# Fitting a nanobody to an FHA domain protein

The surface this nanobody covers is a patch of strands and loops on an FHA domain protein from Porphyromonadaceae. The strands offer hydrophobic side chains, while the loops carry aspartates, basic residues and a tryptophan.

Target sequence: MKKIFCPKCDTAIPLTRERIEELRAEGGDRLSLICPSCTHQLNLRLRQPSGKGEKKAPRQPVGHLVVVENVFGYKQLFPLYLGLNGIGRRNKDTQTDIPIITSDPSMDRHHAIIKVTEGRTGKLRFALADDDSRVGTFIAGELLQPREWRYLQAGDVLTLGATSVIFSDEPLSEDLSIEES

Starting nanobody: QVQLQESGGGLVQAGGSLRLSCTTSGFTSSIRLISWFRQAPGEEREFVGAILWRLGLTDYADSVEGRFTISRDNAKNTFYLQMNSLKTEDTAVYYCARKRTDNVSGYRPEDGDVWGQGTQVTVSS

Folding the sequences together gives this model.
Amino acid sequence: MKKIFCPKCDTAIPLTRERIEELRAEGGDRLSLICPSCTHQLNLRLRQPSGKGEKKAPRQPVGHLVVVENVFGYKQLFPLYLGLNGIGRRNKDTQTDIPIITSDPSMDRHHAIIKVTEGRTGKLRFALADDDSRVGTFIAGELLQPREWRYLQAGDVLTLGATSVIFSDEPLSEDLSIEES
Amino acid sequence: QVQLQESGGGLVQAGGSLRLSCTTSGFTSSIRLISWFRQAPGEEREFVGAILWRLGLTDYADSVEGRFTISRDNAKNTFYLQMNSLKTEDTAVYYCARKRTDNVSGYRPEDGDVWGQGTQVTVSS
């Protein structure tokens, strides 16, 4: 069972493996869905299977962030990966790992970092630290101290400048991508 | 232009120690992450460890954790890899690297990374 998340309301929409395989068998690479919660129409593109042996396997997402829309920027979803995930405001030709597109002047280009580690049983732990930002990084309204790492729980709200970001420990689907128009 | 140079490699008996240096030249004020990688003959480069200096964060591959330590000397523009309790499987060419972009995901070699030339470490049994 795969899940895709509505870009409007972040509702999880389950997709079965059988449905994805039916689309491939018909030669199609597109699927339209209606979100059951907010009725937003999602247009999805089926990713090509990785059949070439020359490329390294892509990293597997292990969670995601939801950037809440505000006057400075639109809603955005970013995958999280094992290890370090640097978060900040996107700039010109340079990118952090999670480059938020925003005009929020209080978000730094290097604002926060999420560290994802795996224990012996495969259980993941997510921790947040401030990346020496000008205004600090908050979780649930609490300012992180310098060099502090704070464990995250699903649904935690992070504040980077004037922008709220919601943490989820559910990975984004790699079989499909949402087309934006 | 940033250039990296590793030194301090050599032959050491198993259980011994070596300290590798990575000296940087050129503009260094934007360096956020220095990573160490190693490559054994016939294999791909593998991550050894990294330091994100301003946060005091170090991260290491499971195979070297507890034995290797990364540190920095700001006055000398030098980063160190202290390798203790060396094993024969630690034999490799060791490289230091930095990211060309602002990302901190230092677990994989990527296009545009800046690398040193490497220094050979050989651990005899």
């Amino acid at each position: 069972m795969k899940k895709i998340f509505c870009p409007k309301c972040d509702t999880a929409i389950p997709l079965t493996r059988e449905r994805i395989e039916e689309l491939r068998a018909e030669g199609g690479d597109r699927l339209s869905l209606i979100c059951p919660s907010c009725t937003h129409q999602l247009n999805l593109r089926l990713r090509q299977p990785s059949g070439k042996g020359e490329k390294k396997a892509p990293r597997q997402p292990v969670g995601h962030l939801v950037v809440v829309e505000n006057v400075f920027g639109y809603k955005q979803l970013f995958p999280l990966y094992l290890g370090l995930n640097g978060i900040g405001r996107r700039n010109k030709d340079t990118q952090t790992d999670i480059p938020i597109i925003t005009s929020d002047p209080s978000m730094d280009r290097h604002h926060a970092i999420i560290k994802v580690t795996e224990g012996r049983t495969g259980k993941l732990r997510f921790a947040l630290a401030d990346d020496d930002s000008r205004v600090g990084t908050f979780i649930a309204g609490e300012l992180l101290q310098p060099r502090e790492w704070r464990y995250l729980q699903a649904g935690d709200v992070l504040t980077l400048g004037a922008t709220s970001v919601i943490f989820s420990d559910e990975p984004l689907s790699e079989d499909l991508s949402i087309e934006e128009s | 232009q940033v250039q990296l140079q590793e030194s301090g490699g050599g032959l050491v008996q198993a259980g011994g120690s070596l300290r590798l240096s990575c000296t940087t030249s050129g503009f260094t004020s934007s360096i956020r992450l220095i990573s160490w990688f190693r490559q054994a003959p016939g294999e791909e480069r593998e991550f050894v460890g990294a330091i994100l200096w301003r946060l005091g964060l170090t991260d290491y591959a499971d195979s070297v954790e507890g034995r290797f330590t990364i540190s920095r000397d700001n006055a000398k523009n030098t980063f160190y890899l202290q390798m203790n309790s060396l094993k024969t499987e630690d034999t490799a060419v060791y490289y230091c690297a930095r990211k060309r972009t602002d990302n901190v995901s230092g677990y994989r070699p990527e296009d545009g990374d800046v690398w040193g030339q490497g220094t050979q470490v050989t651990v005899s049994s």

Every structure and outcome here is computed, not measured. Numbering runs sequentially along each chain, without an antibody scheme.

At the start, all three binding loops reach the target: CDR1 at target H110 and D131, CDR2 around target D132 and W149, and CDR3 around target L84 and D97. Each candidate is built from and compared with the incumbent, the best design so far.

## N103L and S105H

Is binding better after N103L and S105H?

Result: Not better; predicted binding is about the same. In CDR3, L103 loses a backbone hydrogen bond to target Q95 but rests against that loop, while H105 keeps a hydrogen bond to target D97. The start remains the incumbent.

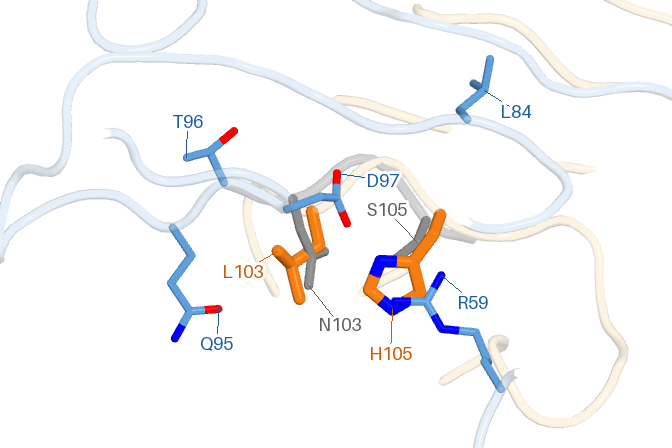
N103L and S105H near target R59, Q95 and D97, with old side chains gray, new ones orange and target residues blue. Only one of the repeated predictions is pictured each time, with dashes for its possible hydrogen bonds; only those that persist from model to model count as bonds in the text.

## D102N and N103Y

How does binding shift with D102N and N103Y?

Result: It shifts sharply downward in the prediction. The original residues touch target H110, Q95 and T96. The candidate has no reliable placement, so contacts cannot explain the drop.

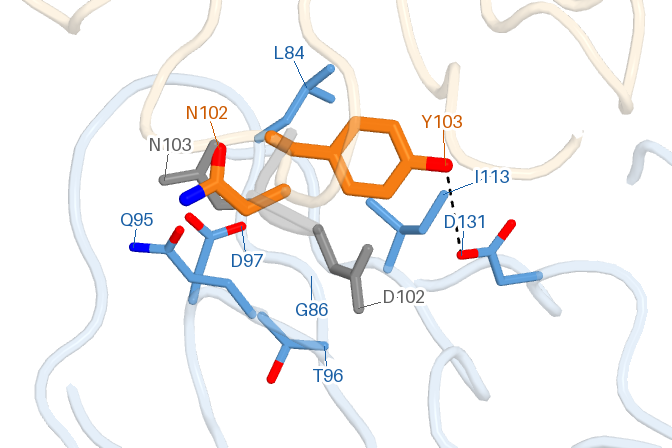
D102N and N103Y near target Q95, T96 and D97.

## R32T

Is binding preserved with R32T?

Result: No, predicted binding is greatly reduced. In CDR1, R32 lies against target H110 and forms a salt bridge with target D131. The new pose is uncertain, but a short, neutral threonine cannot supply that bridge.

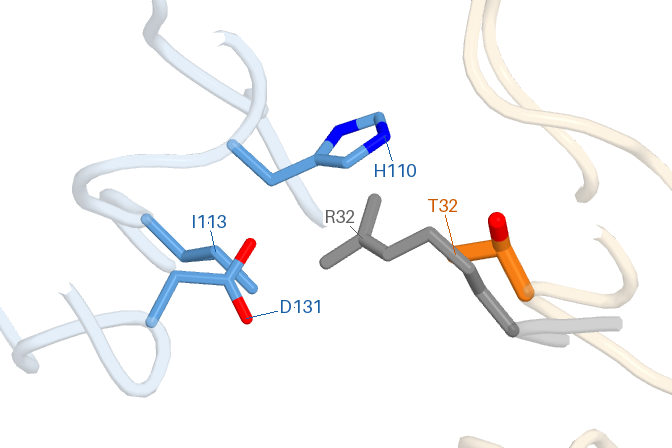
R32T laid onto the earlier pose, beside target H110 and D131.

## D102E, Y107D and R108A

Do D102E, Y107D and R108A compromise binding?

Result: Yes, modelled binding is severely compromised. The original CDR3 residues meet target H110, G83 and R59, respectively. The loop becomes more negative, but without a dependable pose the cause stays open.

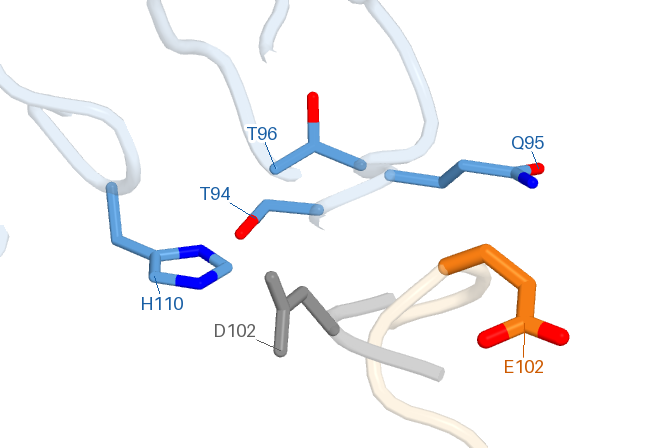
D102E near target Q95, T96 and H110.

## R108L

Would R108L bind better or worse than the incumbent?

Result: Worse, as predicted. Leucine still touches target R59 and removes a close pairing of positive charges. That sounds favorable, so these contacts do not explain the loss.

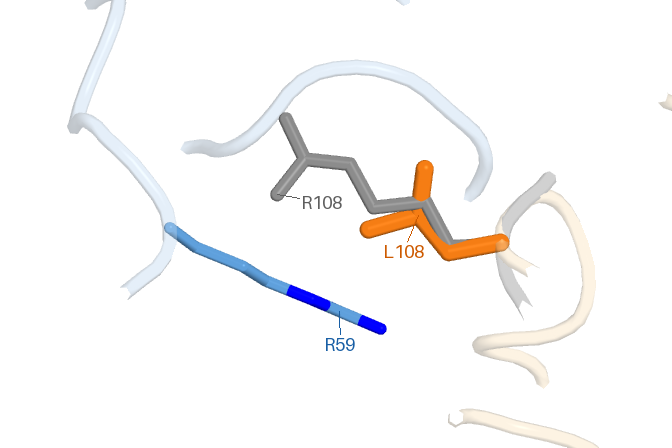
R108L beside target R59, with the old binder laid onto the new pose.

## D102E, S105K and Y107V

Do D102E, S105K and Y107V improve binding?

Result: No, the candidate is predicted to bind far worse. The incumbent's S105 hydrogen-bonds to target D97, while the other two positions touch target H110 and G83. No trustworthy pose emerges to show which change matters.

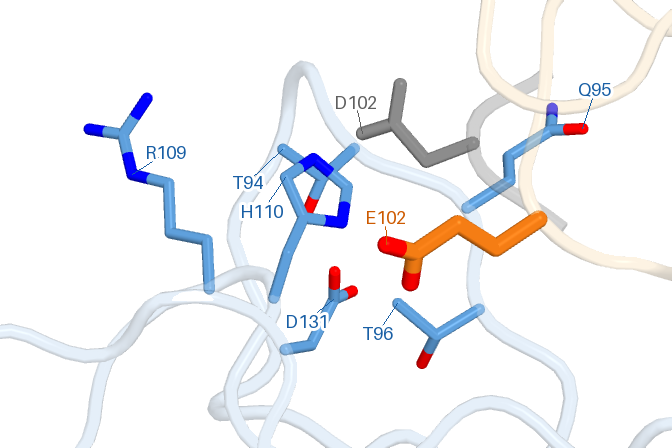
D102E near target Q95, R109 and H110.

## R108H

Is binding better after R108H?

Result: No, it is computed to be far worse. Histidine is shorter and usually less charged than the arginine lying against target R59, but the candidate cannot be placed reliably enough to identify a cause.

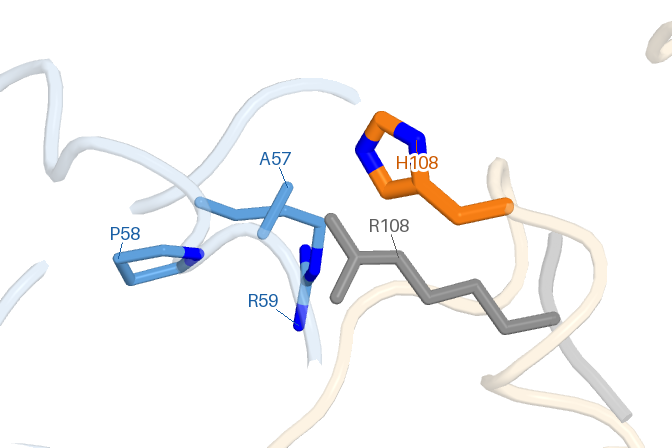
R108H near target A57, P58 and R59.

## L55S, D102G and Y107R

How does binding shift with L55S, D102G and Y107R?

Result: Predicted binding shifts upward. In CDR2, S55 hydrogen-bonds to target D131, plausibly suiting that carboxylate better than leucine, although the old backbone bond to target R147 goes. Binder G102 leaves target H110, and R107 only grazes target G83.

Elsewhere, binder L57 gains packing against target I113 and A129, while CDR3 loses hydrogen bonds to target Q95 and D97. No mutation can take sole credit, and all three enter the new incumbent.

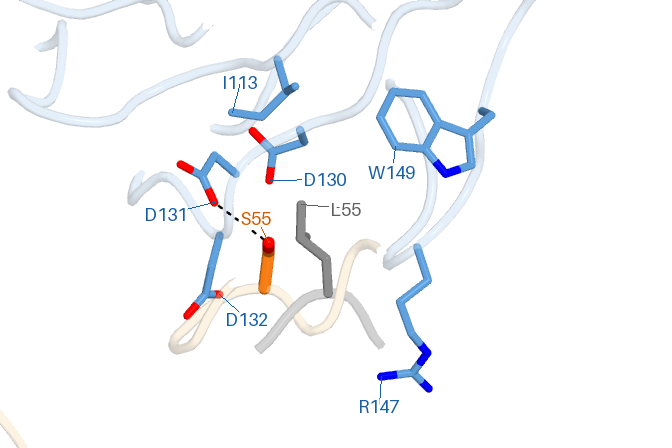
L55S near target D131, D132 and R147.

## R32T, N103D and V104A

Is binding preserved with R32T, N103D and V104A?

Result: No, it is reduced in the model. Binder T32 loses the bridge to target D131, A104 gives up packing against target L84 and N85, and D103 moves from target D97 to R59. Any of these could contribute.

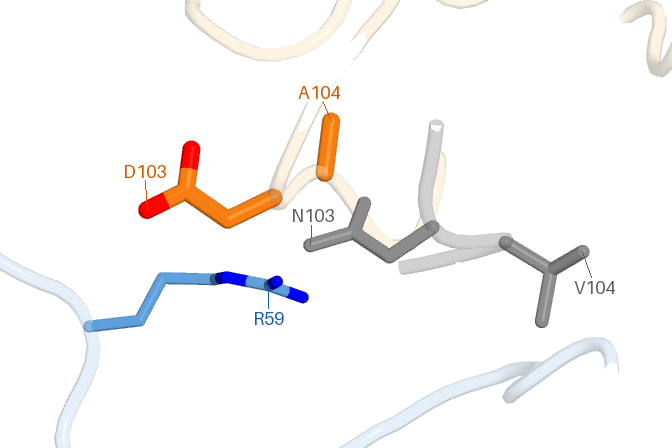
N103D and V104A near target R59, with the old binder laid onto the new pose.

## G102R and R108K

Do G102R and R108K compromise binding?

Result: Yes, predicted binding suffers. Binder position 102 trades faint contact with target Q95 and T96 for faint contact with D97. Binder R108 sits near target K56, whereas K108 has no stable partner. These marginal contacts explain little.

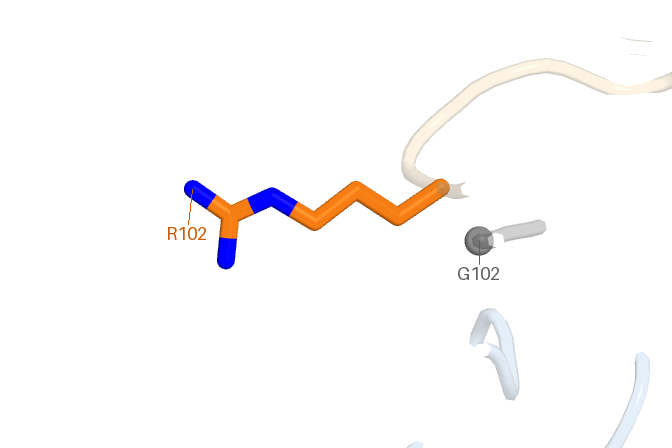
G102R, with the old binder laid onto the new pose.

## K99R and G112Y

Would a candidate with K99R and G112Y bind better or worse?

Result: Better than the incumbent, by prediction. Neither CDR3 position steadily touches the target, before or after. However, binder R54 gains a salt bridge to target D132, and N103 a hydrogen bond to the backbone of target T96, suggesting an indirect effect on loop shape. Both mutations carry forward.

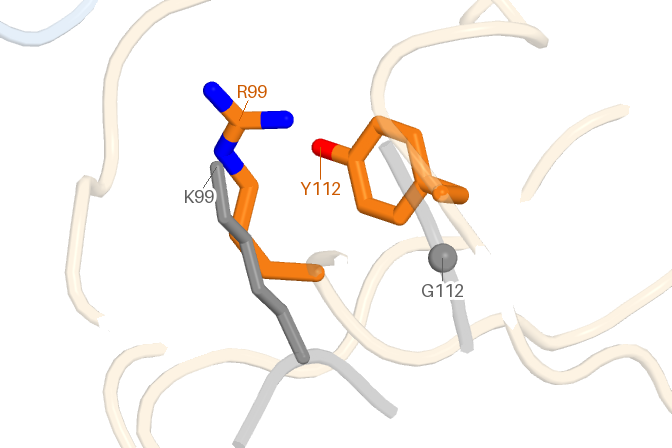
K99R and G112Y on the binder.

## L52N, L57R and D59H

Do L52N, L57R and D59H improve binding?

Result: No, modelled binding is far worse. Binder L52 and L57 together cover target I113, A129, R147 and W149, while binder D59 meets target L84 and K115. Polar replacements for the leucines probably suit this largely hydrophobic patch poorly, though the new pose is unresolved.

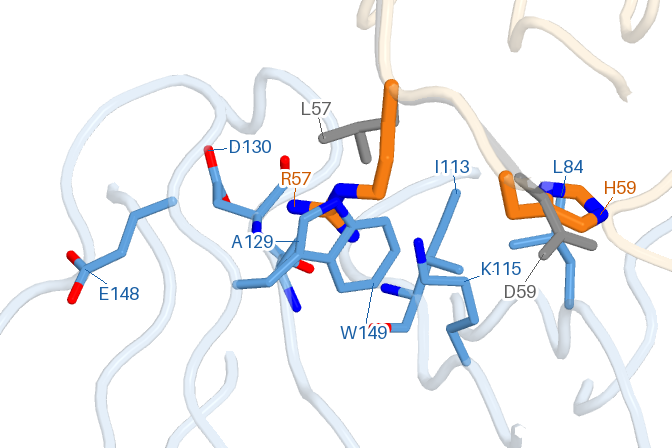
L57R and D59H laid onto the earlier pose, near target I113, K115 and W149.

## L33N

Is binding better after L33N?

Result: No, the prediction is far worse. Binder L33 only brushes target L84, and asparagine makes no lasting contact. CDR3 also loses contacts with target Q95 and T96, so the leucine may support the binder's own loop arrangement.

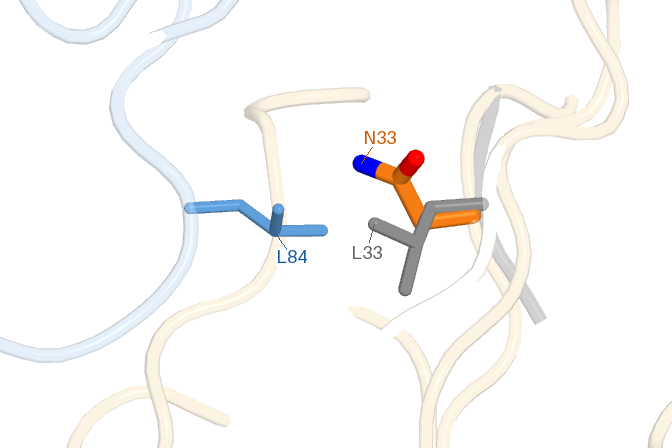
L33N beside target L84.

## V104N

How does binding shift with V104N?

Result: Computed binding shifts steeply downward. Asparagine keeps the backbone hydrogen bond to target D97 but leaves target L84 for R59. A new hydrogen bond there apparently cannot replace valine's hydrophobic packing and the neighboring contacts lost with it.

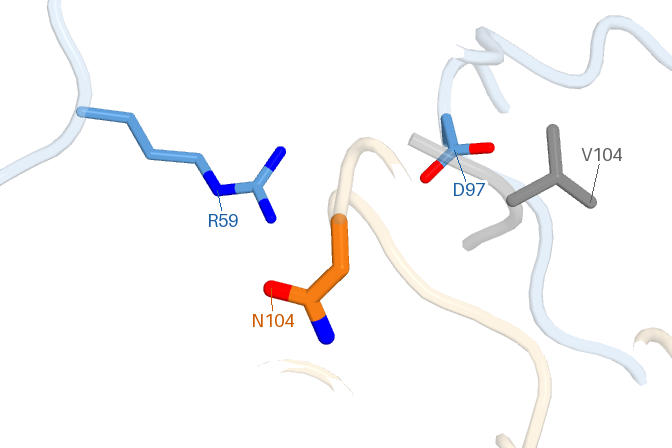
V104N near target R59 and D97, with the old binder laid onto the new pose.

## W53R

Is binding preserved with W53R?

Result: Preserved and improved, in the prediction. Neither side chain at this CDR2 position steadily contacts the target. Binder E110 gains a salt bridge with target K56, while N103 loses its bond to target T96, so the benefit may be indirect. W53R joins the incumbent.

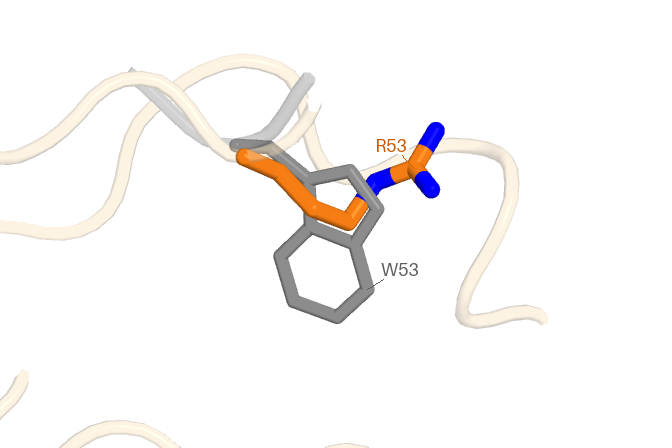
W53R on the binder.

## R32K, S55G and R108K

Do R32K, S55G and R108K compromise binding?

Result: Yes, predicted binding is badly compromised. Binder positions 32 and 55 both lose their hold on target D131, K108 has no stable partner, and R54 loses its bridge to target D132. Keeping a positive charge at position 32 does not preserve its salt bridge in this combination.

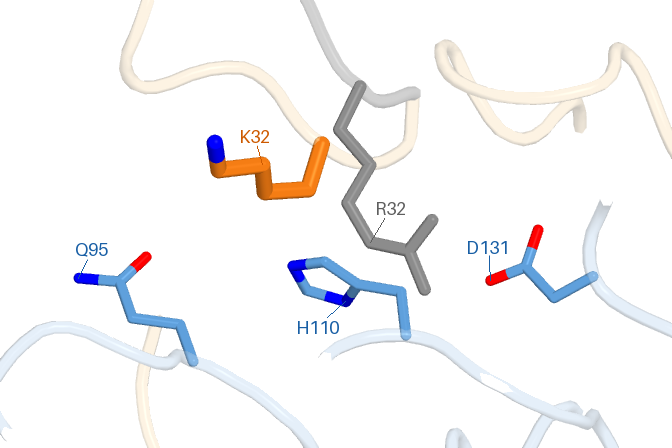
R32K near target Q95, H110 and D131.

## R32L and R54S

Would a candidate with R32L and R54S bind better or worse?

Result: Far worse than the incumbent, as modelled. The arginines form salt bridges with target D131 and D132, whereas their neutral replacements merely skim the surface. Lost charge pairing is the likely cause.

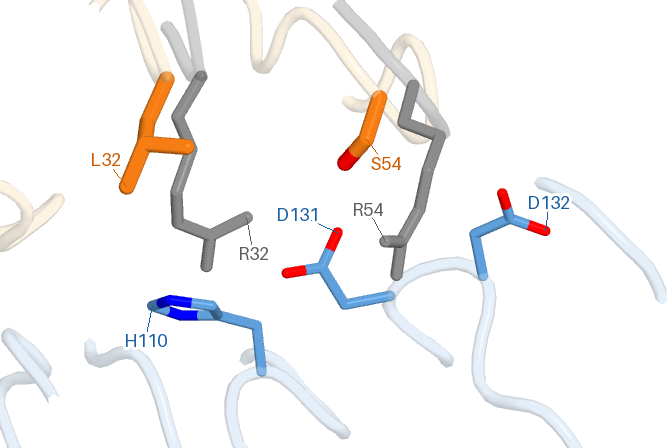
R32L and R54S near target H110, D131 and D132.

## S29L and V104I

Do S29L and V104I improve binding?

Result: No, predicted binding is worse. Binder position 29 has no steady contact either way. I104 keeps target L84 and adds G86 and I113, but binder N103 loses its hydrogen bond to target D97, and E110 its bridge to target K56. The extra packing may not repay those losses.

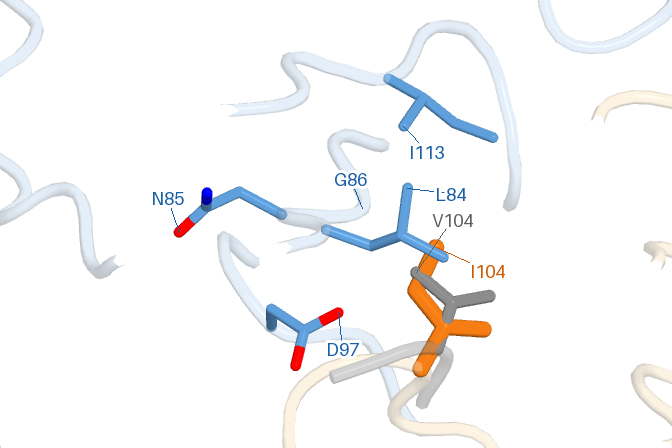
V104I near target L84, G86 and I113.

## What this target wants

The best design carries W53R, L55S, K99R, D102G, Y107R and G112Y. It is predicted to bind far better than the start, with a confidently modelled interface.

Final nanobody: QVQLQESGGGLVQAGGSLRLSCTTSGFTSSIRLISWFRQAPGEEREFVGAILRRSGLTDYADSVEGRFTISRDNAKNTFYLQMNSLKTEDTAVYYCARRRTGNVSGRRPEDYDVWGQGTQVTVSS

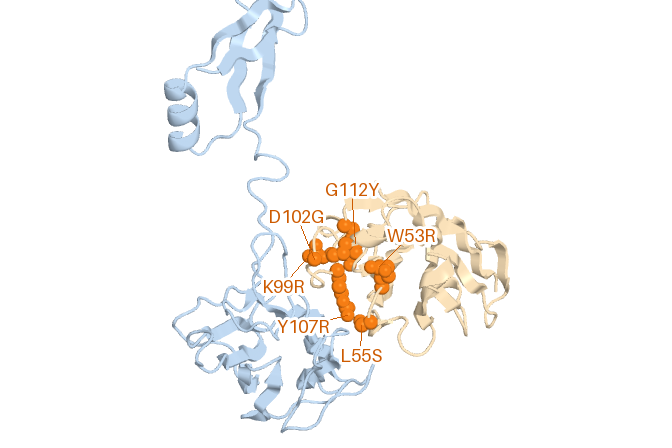
The final complex, with the target pale blue, the binder pale orange and side chains that differ from the start as orange spheres.

The predictions favor charged and polar partners for the target's aspartates. Binder arginines 32 and 54 pair with target D131 and D132, and the small hydroxyl side chain of S55 also meets target D131. Binder N103, S105 and the backbone of V104 hydrogen-bond to target D97. Acidic binder E110 complements target K56.

Over the strands, they favor hydrophobic side chains: binder leucines 52 and 57 around target I113, and valine 104 against target L84. They also favor keeping binder L33 and R108, although contacts say little about why.

The changes to avoid, on these predictions, are removing the arginines that face the acidic loop, making the hydrophobic positions polar, and replacing a residue merely because it sits near a like charge.